# Mutations at the interface of a minibinder with an HTH TetR-type domain-containing protein

The target was an HTH TetR-type domain-containing protein.

Target sequence: MTNVRPLPTVRPDDAGSRDSRAVRETGKRMRSRLLDAAVELFKAKGLAAVSVAEIATAAGAYPSQVTYYFRTKEALFVEAACREVLYVARQAEAAAAGAPTGADYNRRLVETVIGSPGLALFVEALSLTRRRQDLSPLVERTFERLHAEGDRAYADTRKRRGWSSAEDPATVARRFWTLALGVALREGATEATVAQAVDEMTALLRAAPVMREPAKPETSGDA

Starting binder: MSIVEFLEELQDQFGAAGNKPAFNFIYDVLNEYADRADEDPDDREDWLRDMAREALDYAEELR

A model of the two together, with the target as the first chain:
């Protein structure tokens, strides 16, 4: 982890600001600690069974700090779920990076995303947001990022590997997340296993264009 | 590049490296920055600059 470009407008030698920042950073990291603690509790017990007091205790905080930063447990849940699913997406891209074929690339993406606790939390967060429209802008930003990052991941991989596809990366990325959410919702609501959900989603992706070996140049010369 | 774009690239690197705490820190910064849209623009940018400096410290601490 070494790509440390200088910040566009930041002066790195501001020693006085560093001391003040360390103190304020400790206080501001409390918000992040509350999210971290809440994610673990939500994964273990579900939203309904987790109290604000439990979250505060797990983070070394007071319940009033949960209310101060997030207003409600539900708002905290949605933010935690949005953060988690973006990390799951990044892990999926990393897990798929070494895939020998486009089909294997897609399967590795699916295997990492389907059955993940982060995706499960995000499915629940979407359901909750239908009753909490004030949380819609956060969910919209999360989808924008999922779609944009998926678009980039497919585009960069096609370029790096020389793979081609009939569909543009943006369309494939949007289809991936639509399928993942639909499959995950069904898995969580039925007796379907994670393995069945992975197989189902992989089959659905296979029925649509996937990344392939480069096309032969002589066939494109007919134009 | 903007400070937001810089943080997004850094977050991407942390995620690829499996550094979840650093990934989450930058997510929280960017999400809070978005929620500060109605604040004084200079104060908002100063806050973001301070957080970006902390992100760089995060990267150094995790080497």
């Amino acid at each position: 982890m070494t790509n440390v470009r200088p910040l566009p407008t930041v002066r790195p030698d501001d020693a006085g600001s560093r001391d003040s920042r360390a103190v304020r950073e400790t206080g501001k990291r409390m918000r992040s600690r509350l999210l971290d603690a809440a994610v673990e509790l939500f994964k273990a017990k579900g939203l309904a069974a987790v109290s604000v007091a439990e979250i505060a205790t797990a983070a070394g905080a007071y319940p009033s700090q949960v209310t101060y930063y997030f207003r409600t447990k539900e708002a905290l849940f949605v933010e935690a779920a949005c953060r988690e699913v973006l990390y799951v997406a990044r892990q999926a891209e990393a897990a798929a990076a070494g895939a020998p074929t486009g089909a294997d690339y897609n399967r590795r993406l699916v295997e990492t995303v389907i059955g993940s606790p982060g995706l499960a939390l995000f499915v629940e967060a979407l359901s909750l947001t239908r009753r909490r429209q004030d949380l819609s802008p956060l969910v919209e930003r999360t989808f924008e990022r999922l779609h944009a990052e998926g678009d980039r991941a497919y585009a960069d991989t096609r370029k790096r590997r020389g793979w081609s596809s009939a569909e543009d990366p943006a369309t494939v990325a949007r289809r991936f997340w639509t399928l993942a959410l639909g499959v995950a919702l069904r898995e969580g609501a039925t007796e379907a296993t994670v393995a069945q959900a992975v197989d189902e989603m992989t089959a659905l992706l296979r029925a649509a264009p996937v990344m392939r070996e480069p096309a032969k140049p002589e066939t494109s010369g007919d134009a | 590049m903007s400070i937001v774009e810089f943080l997004e690239e850094l977050q991407d690197q942390f995620g690829a490296a499996g550094n979840k705490p650093a990934f989450n820190f930058i997510y929280d910064v960017l999400n809070e920055y978005a929620d500060r849209a109605d604040e004084d623009p200079d104060d908002r940018e100063d806050w973001l600059r301070d957080m970006a400096r902390e992100a760089l410290d995060y990267a150094e601490e995790l080497r």

Nothing was measured experimentally: all structures and effects on binding are computed predictions.

## Surface positions on the binder's helices

In the K20R mutant, predicted recognition of the target was intact. On binder helix 2, K20 formed a salt bridge with target E84 and lay against Y87, close to the like-charged K43. Arginine preserved this arrangement and added a bridge to target E40, without evident benefit. The starting design remained the incumbent, the best design so far.

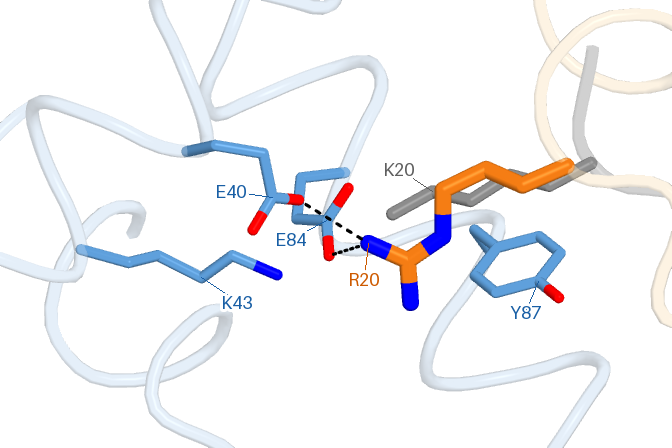
K20R, with the old side chain in gray, the new one in orange and target E40, K43, E84 and Y87 in blue. In every panel, a dashed line is a polar contact in that particular model; the text follows the consensus of the predictions, so the two can differ.

Under N31Q, the modelled affinity hardly moved, and the mutation was not kept. On helix 2, the longer amide gave up hydrogen bonds to target E79 and R141, and the binder shifted. Those bonds therefore appeared dispensable.

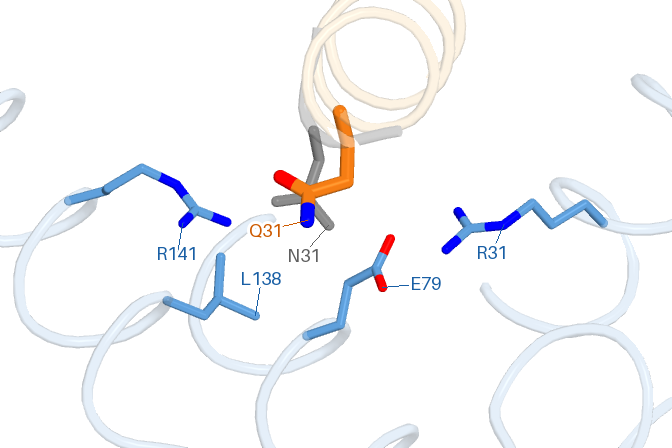
N31Q with target R31, E79, L138 and R141.

Carrying Q13R, the binder was predicted to bind like the incumbent, which was retained. Q13 on helix 1 only grazed target N3, and arginine found no lasting partner. The backbone hydrogen bond from binder G15 to target Q91 disappeared at no apparent cost.

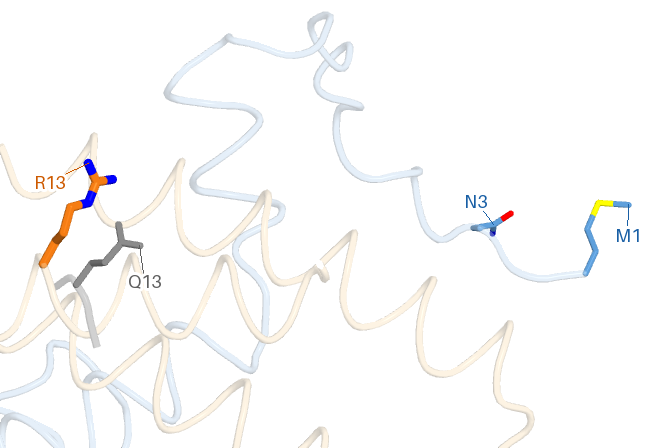
Q13R with target M1 and N3.

In the K20S/E32K/E54T mutant, predicted recognition was far poorer. No reliable placement of the binder emerged. Serine could not reproduce the salt bridge from binder K20 to target E84, a plausible cause. However, the charge reversal at E32, which had no stable partner, and the replacement of helix 3 residue E54, beside target E25, may also have contributed.

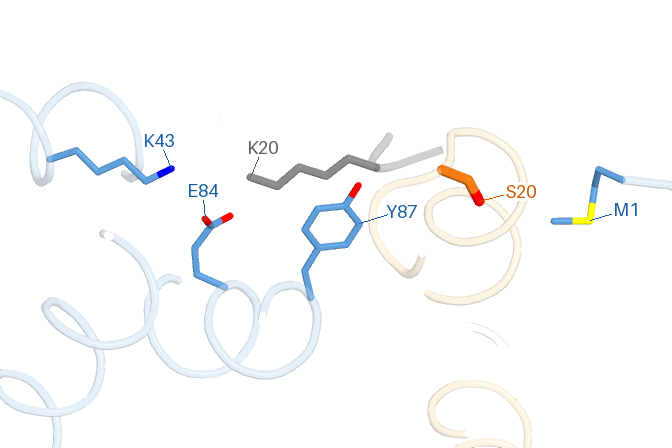
K20S overlaid on the incumbent's pose, with target M1, K43, E84 and Y87.

Under F6V/F14T/N24Y, computed affinity fell sharply. Binder Y24 kept the contact with target R83, reached Y87 and hydrogen-bonded to E84, but V6 lost the phenylalanine's packing against target R5 and L7, and the binder moved. Position 14 had no lasting target contact in either form. Removing both rings from helix 1 may have weakened the binder's own core, although no mutation was isolated.

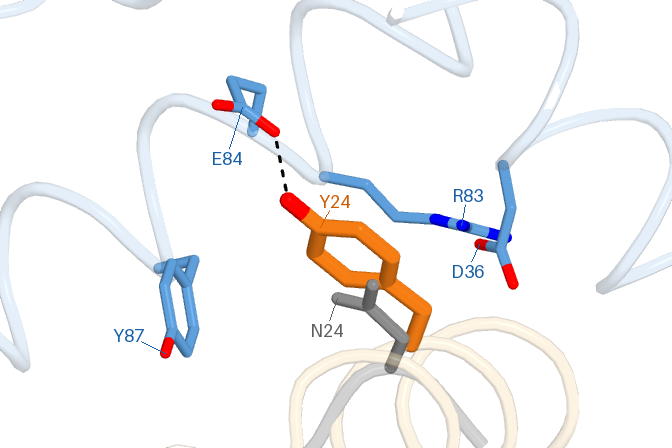
N24Y with target D36, R83, E84 and Y87.

## The middle of helix 2 and its surroundings

Carrying Y27W, the binder was expected to bind worse than the incumbent. Its Y27 rested on target C82, R83 and L86, and tryptophan extended this footprint to E79 and L138. The added contacts did not explain the decline; the bulkier ring may have fitted the site less well.

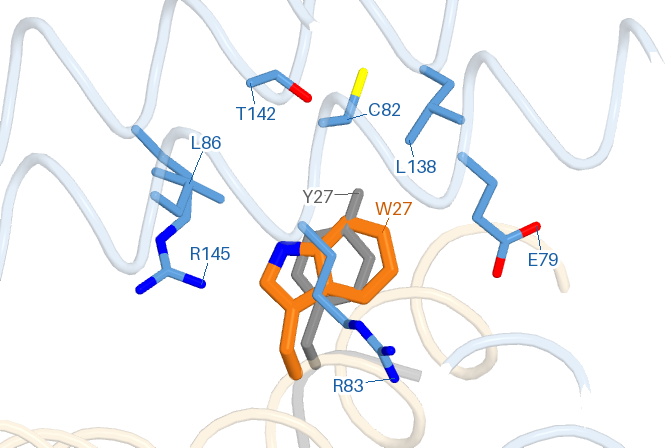
Y27W with target E79, C82, R83, L86 and L138.

In the E32T mutant, modelled recognition was poorer. The glutamate had no persistent target partner, and threonine merely brushed target R31. Binder G15 lost its bond to target Q91, but that loss had been tolerated before. Less negative charge near a basic surface, or threonine's lower helix propensity, could have been responsible.

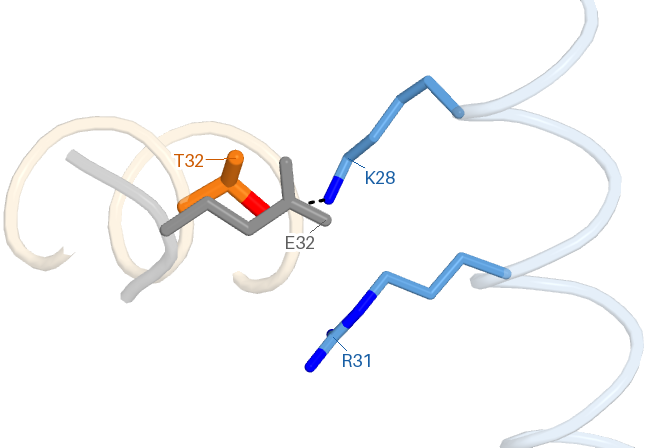
E32T with target K28 and R31.

Under F23V/Y27D/R63I, predicted affinity moved downward. Binder V23 still met target Y87 and R90 but no longer reached L86, while D27 exchanged aromatic packing for a salt bridge to target R145. The binder shifted, and its Q11 lost a hydrogen bond to that arginine. Loop position 63 stayed out of steady contact, so lost packing on helix 2 seemed the likelier cause.

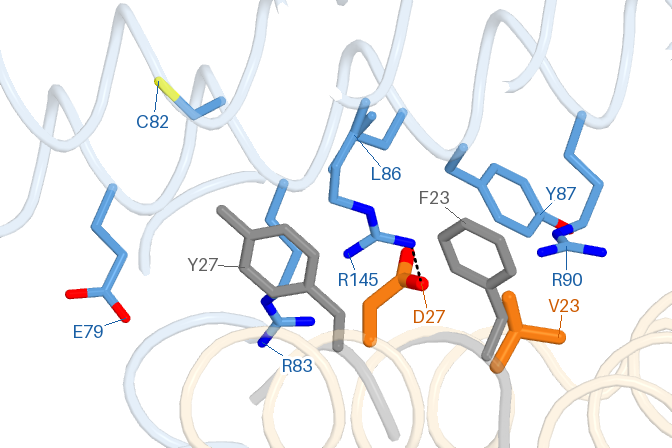
Y27D and F23V with target C82, R83, L86, Y87, R90 and R145.

Carrying A16I/Y27F/N31V, the binder was predicted to bind better, and it became the incumbent. On helix 1, I16 reached target E93, where alanine had only skimmed R90. Binder F27 kept the tyrosine's contacts and added target E79, while V31 gave up the asparagine's hydrogen bonds. As the binder resettled, its E8 met target R145, and its A34 and D35 left target R141. Extra nonpolar surface against the carbon stems of target side chains may have helped, but no single mutation could be credited.

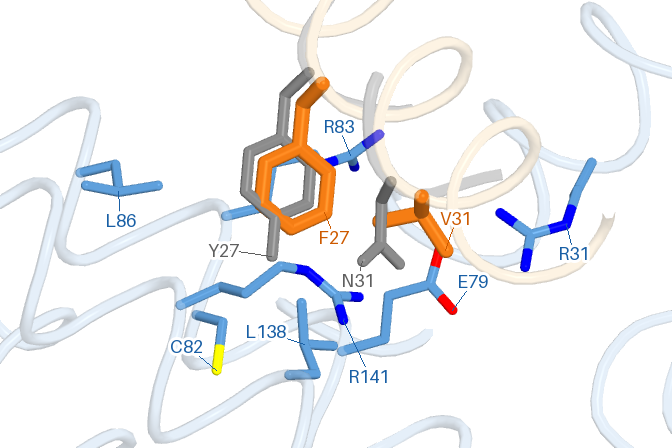
Y27F and N31V with target R31, E79, C82, R83, L86, L138 and R141.

In the E8V/F23Y/D28A mutant, computed recognition was far poorer. The complex could not be modelled with confidence. In the incumbent, binder E8 lay against target R145, F23 covered target L86, Y87 and R90, and D28 paired with target R83. Removing acids beside arginines or burying a new hydroxyl could each have been costly.

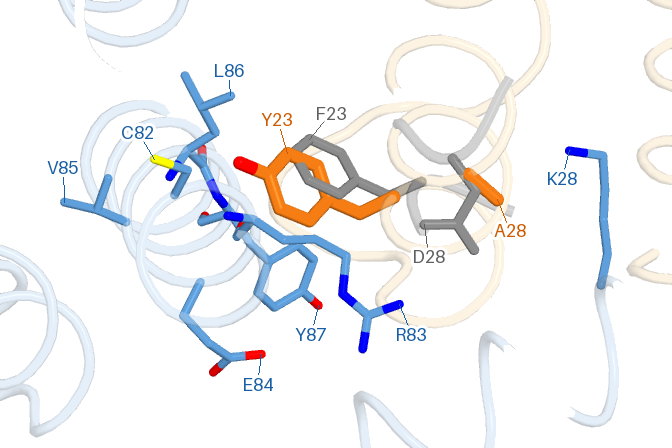
F23Y and D28A overlaid on the incumbent's pose, with target K28 and C82 through Y87.

Under F23I/F27Q/V29D, expected affinity dropped steeply. Binder I23 retained only target Y87, and Q27 only target L86. Binder D29 gained a salt bridge to target K28, but in the altered pose helix 1 lost contacts with target R90 and R145. A new ion pair again seemed unable to replace aromatic packing.

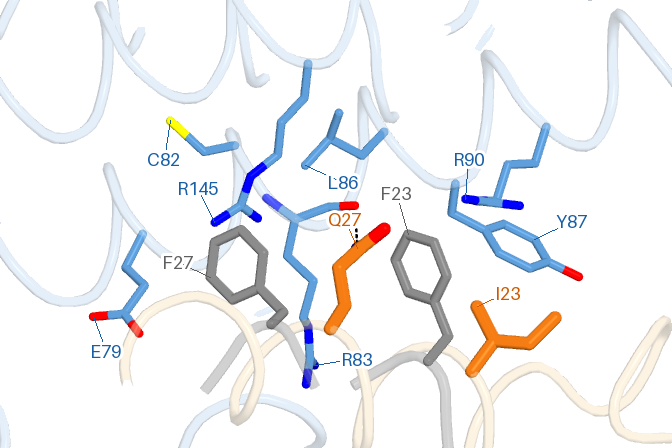
F27Q and F23I with target E79, C82, R83, L86, Y87 and R90.

## Helix 1 beside target R90 and R145

Carrying D12S, the binder was predicted to bind better than the incumbent, and the mutation was carried forward. Binder D12 had formed salt bridges with target R145 and R152 and touched R90, but it also pressed against the acidic E149. Serine instead hydrogen-bonded to target R90. Relief of repulsion, or a lower cost of shedding water, may have outweighed the lost bridges.

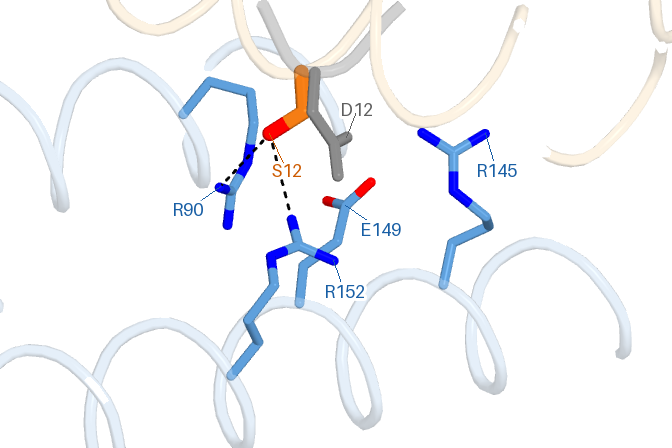
D12S with target R90, R145, E149 and R152.

In the Q11N mutant, predicted recognition was far poorer. Shortening the side chain by one methylene removed its hydrogen bond to target R145, leaving a faint contact with R90. The binder moved, separating its E8 from target R145 and its F27 from target E79. Glutamine's reach thus appeared to help position both helices.

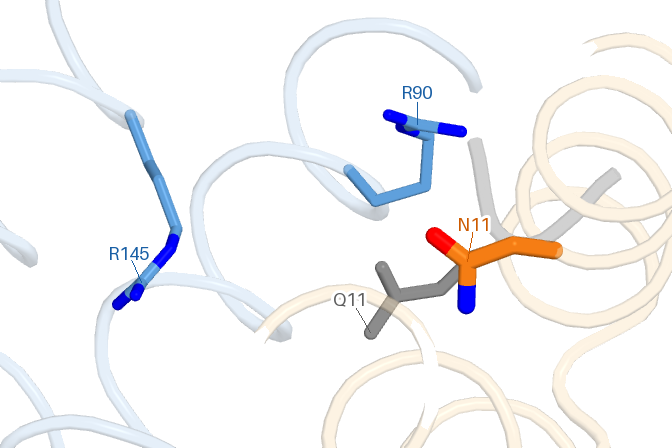
Q11N with target R90 and R145.

Under F6Q/Q11N/D35Q, modelled affinity moved far downward. No dependable pose was obtained. In the incumbent, binder F6 no longer held the target and D35 only grazed target R31. Q11N had been very damaging alone and might have sufficed here.

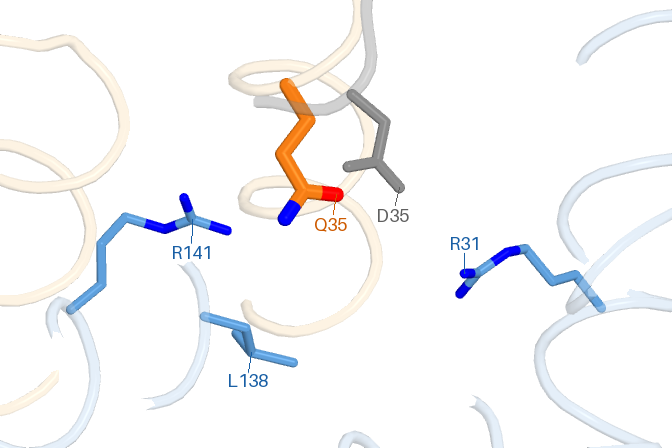
D35Q overlaid on the incumbent's pose, with target R31, L138 and R141.

## Helix 3 and the ends of helix 2

Carrying M51E, the binder was expected to bind worse than the incumbent. M51 on helix 3 had lightly touched target K28. Glutamate formed a salt bridge with that lysine but also approached target E25, and the binder shifted. Repulsion in this mixed-charge patch may have exceeded the gain.

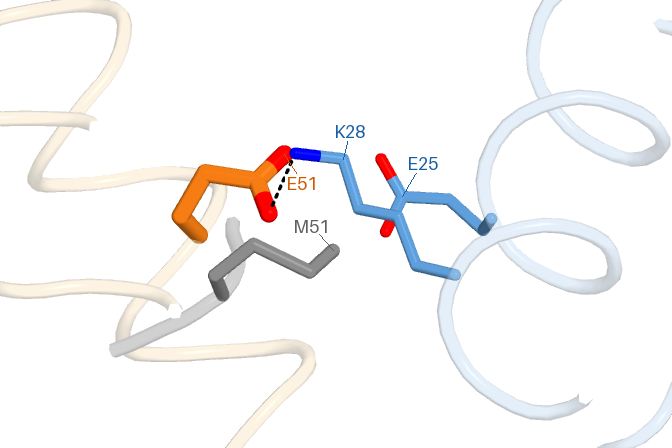
M51E with target E25 and K28.

In the F23M mutant, computed recognition was far poorer. Methionine stayed against target Y87 but lost L86 and R90. The binder repositioned, and despite new contacts elsewhere, its E8, G15 and I16 lost their partners. This single mutation suggested that position 23 needed a broad, rigid ring, with hydrophobicity alone insufficient.

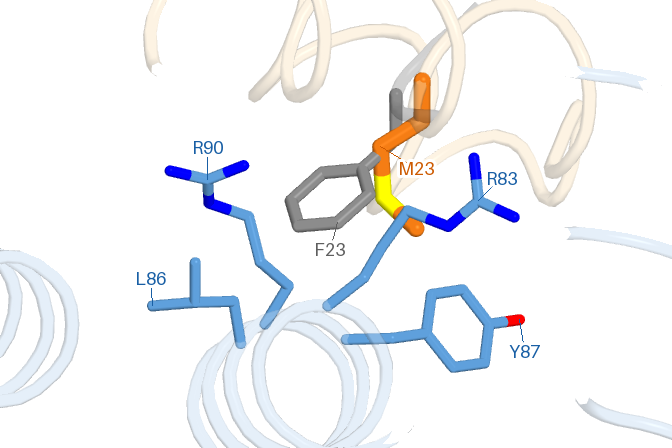
F23M with target R83, L86, Y87 and R90.

Under K20R/F25K/D35Q, predicted affinity fell substantially. Binder R20 held target E84 and Y87, and Q35 hydrogen-bonded to target R31, but the pose changed and helix 1 lost contacts with target Q91, E93 and R145. Position 25 had no stable target partner before or after, so any harm from lysine was probably indirect, perhaps through the binder's fold.

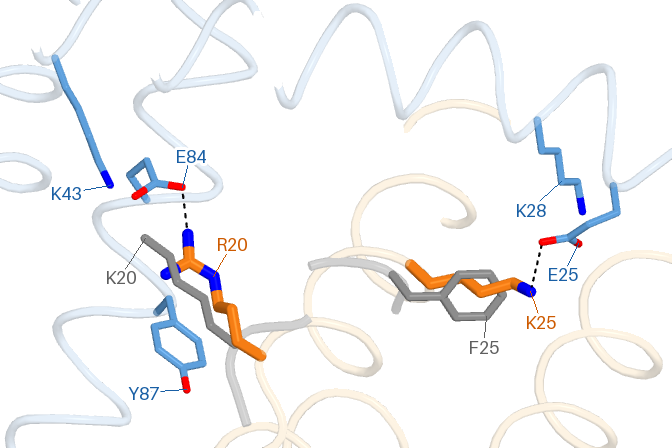
K20R and F25K with target E25, K28, K43, E84 and Y87.

Carrying K20R/D35Q/D43E, the binder was predicted to bind like the incumbent and did not replace it. In a shifted pose, binder R20 again engaged target E84 and Y87, Q35 skimmed target R31 and E79, and position 43 on helix 3 remained unengaged. Because this mutant shared K20R and D35Q with the preceding one, it implicated F25K in that decline.

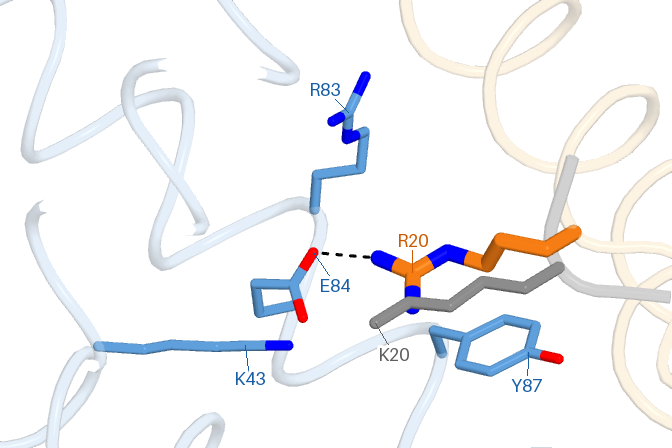
K20R with target K43, R83, E84 and Y87.

## The interface as a whole

The best design carried D12S, A16I, Y27F and N31V. It was predicted to bind far better than the starting design, with a confidently modelled interface.

Final binder: MSIVEFLEELQSQFGIAGNKPAFNFIFDVLVEYADRADEDPDDREDWLRDMAREALDYAEELR

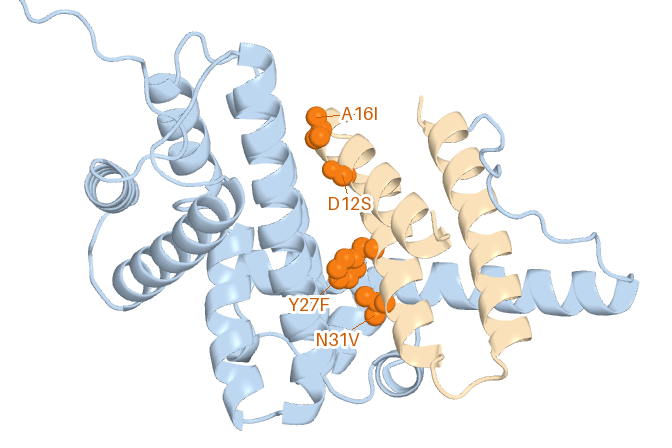
The final complex, with the target in pale blue, the binder in pale orange and side chains that differ from the start as orange spheres.

The predictions favored an interface centered on helix 2, with binder F23 across target L86, Y87 and R90, and binder F27 against target E79, C82, R83 and L86. Beside these rings, lysine or arginine at binder position 20 paired with target E84, and binder D28 with target R83. On helix 1, they favored glutamine at 11 to reach target R145 and a small, neutral serine at 12 to bond with target R90. Nonpolar I16 and V31 were supported only as a set with F27.

The predictions disfavored removing the ring at binder position 23, enlarging it to tryptophan at 27, shortening Q11, and placing acids beside target E25 or E149, even where they made salt bridges. They also cautioned against threonine at 32 and, by inference, lysine at 25, although neither position held the target steadily in the best design.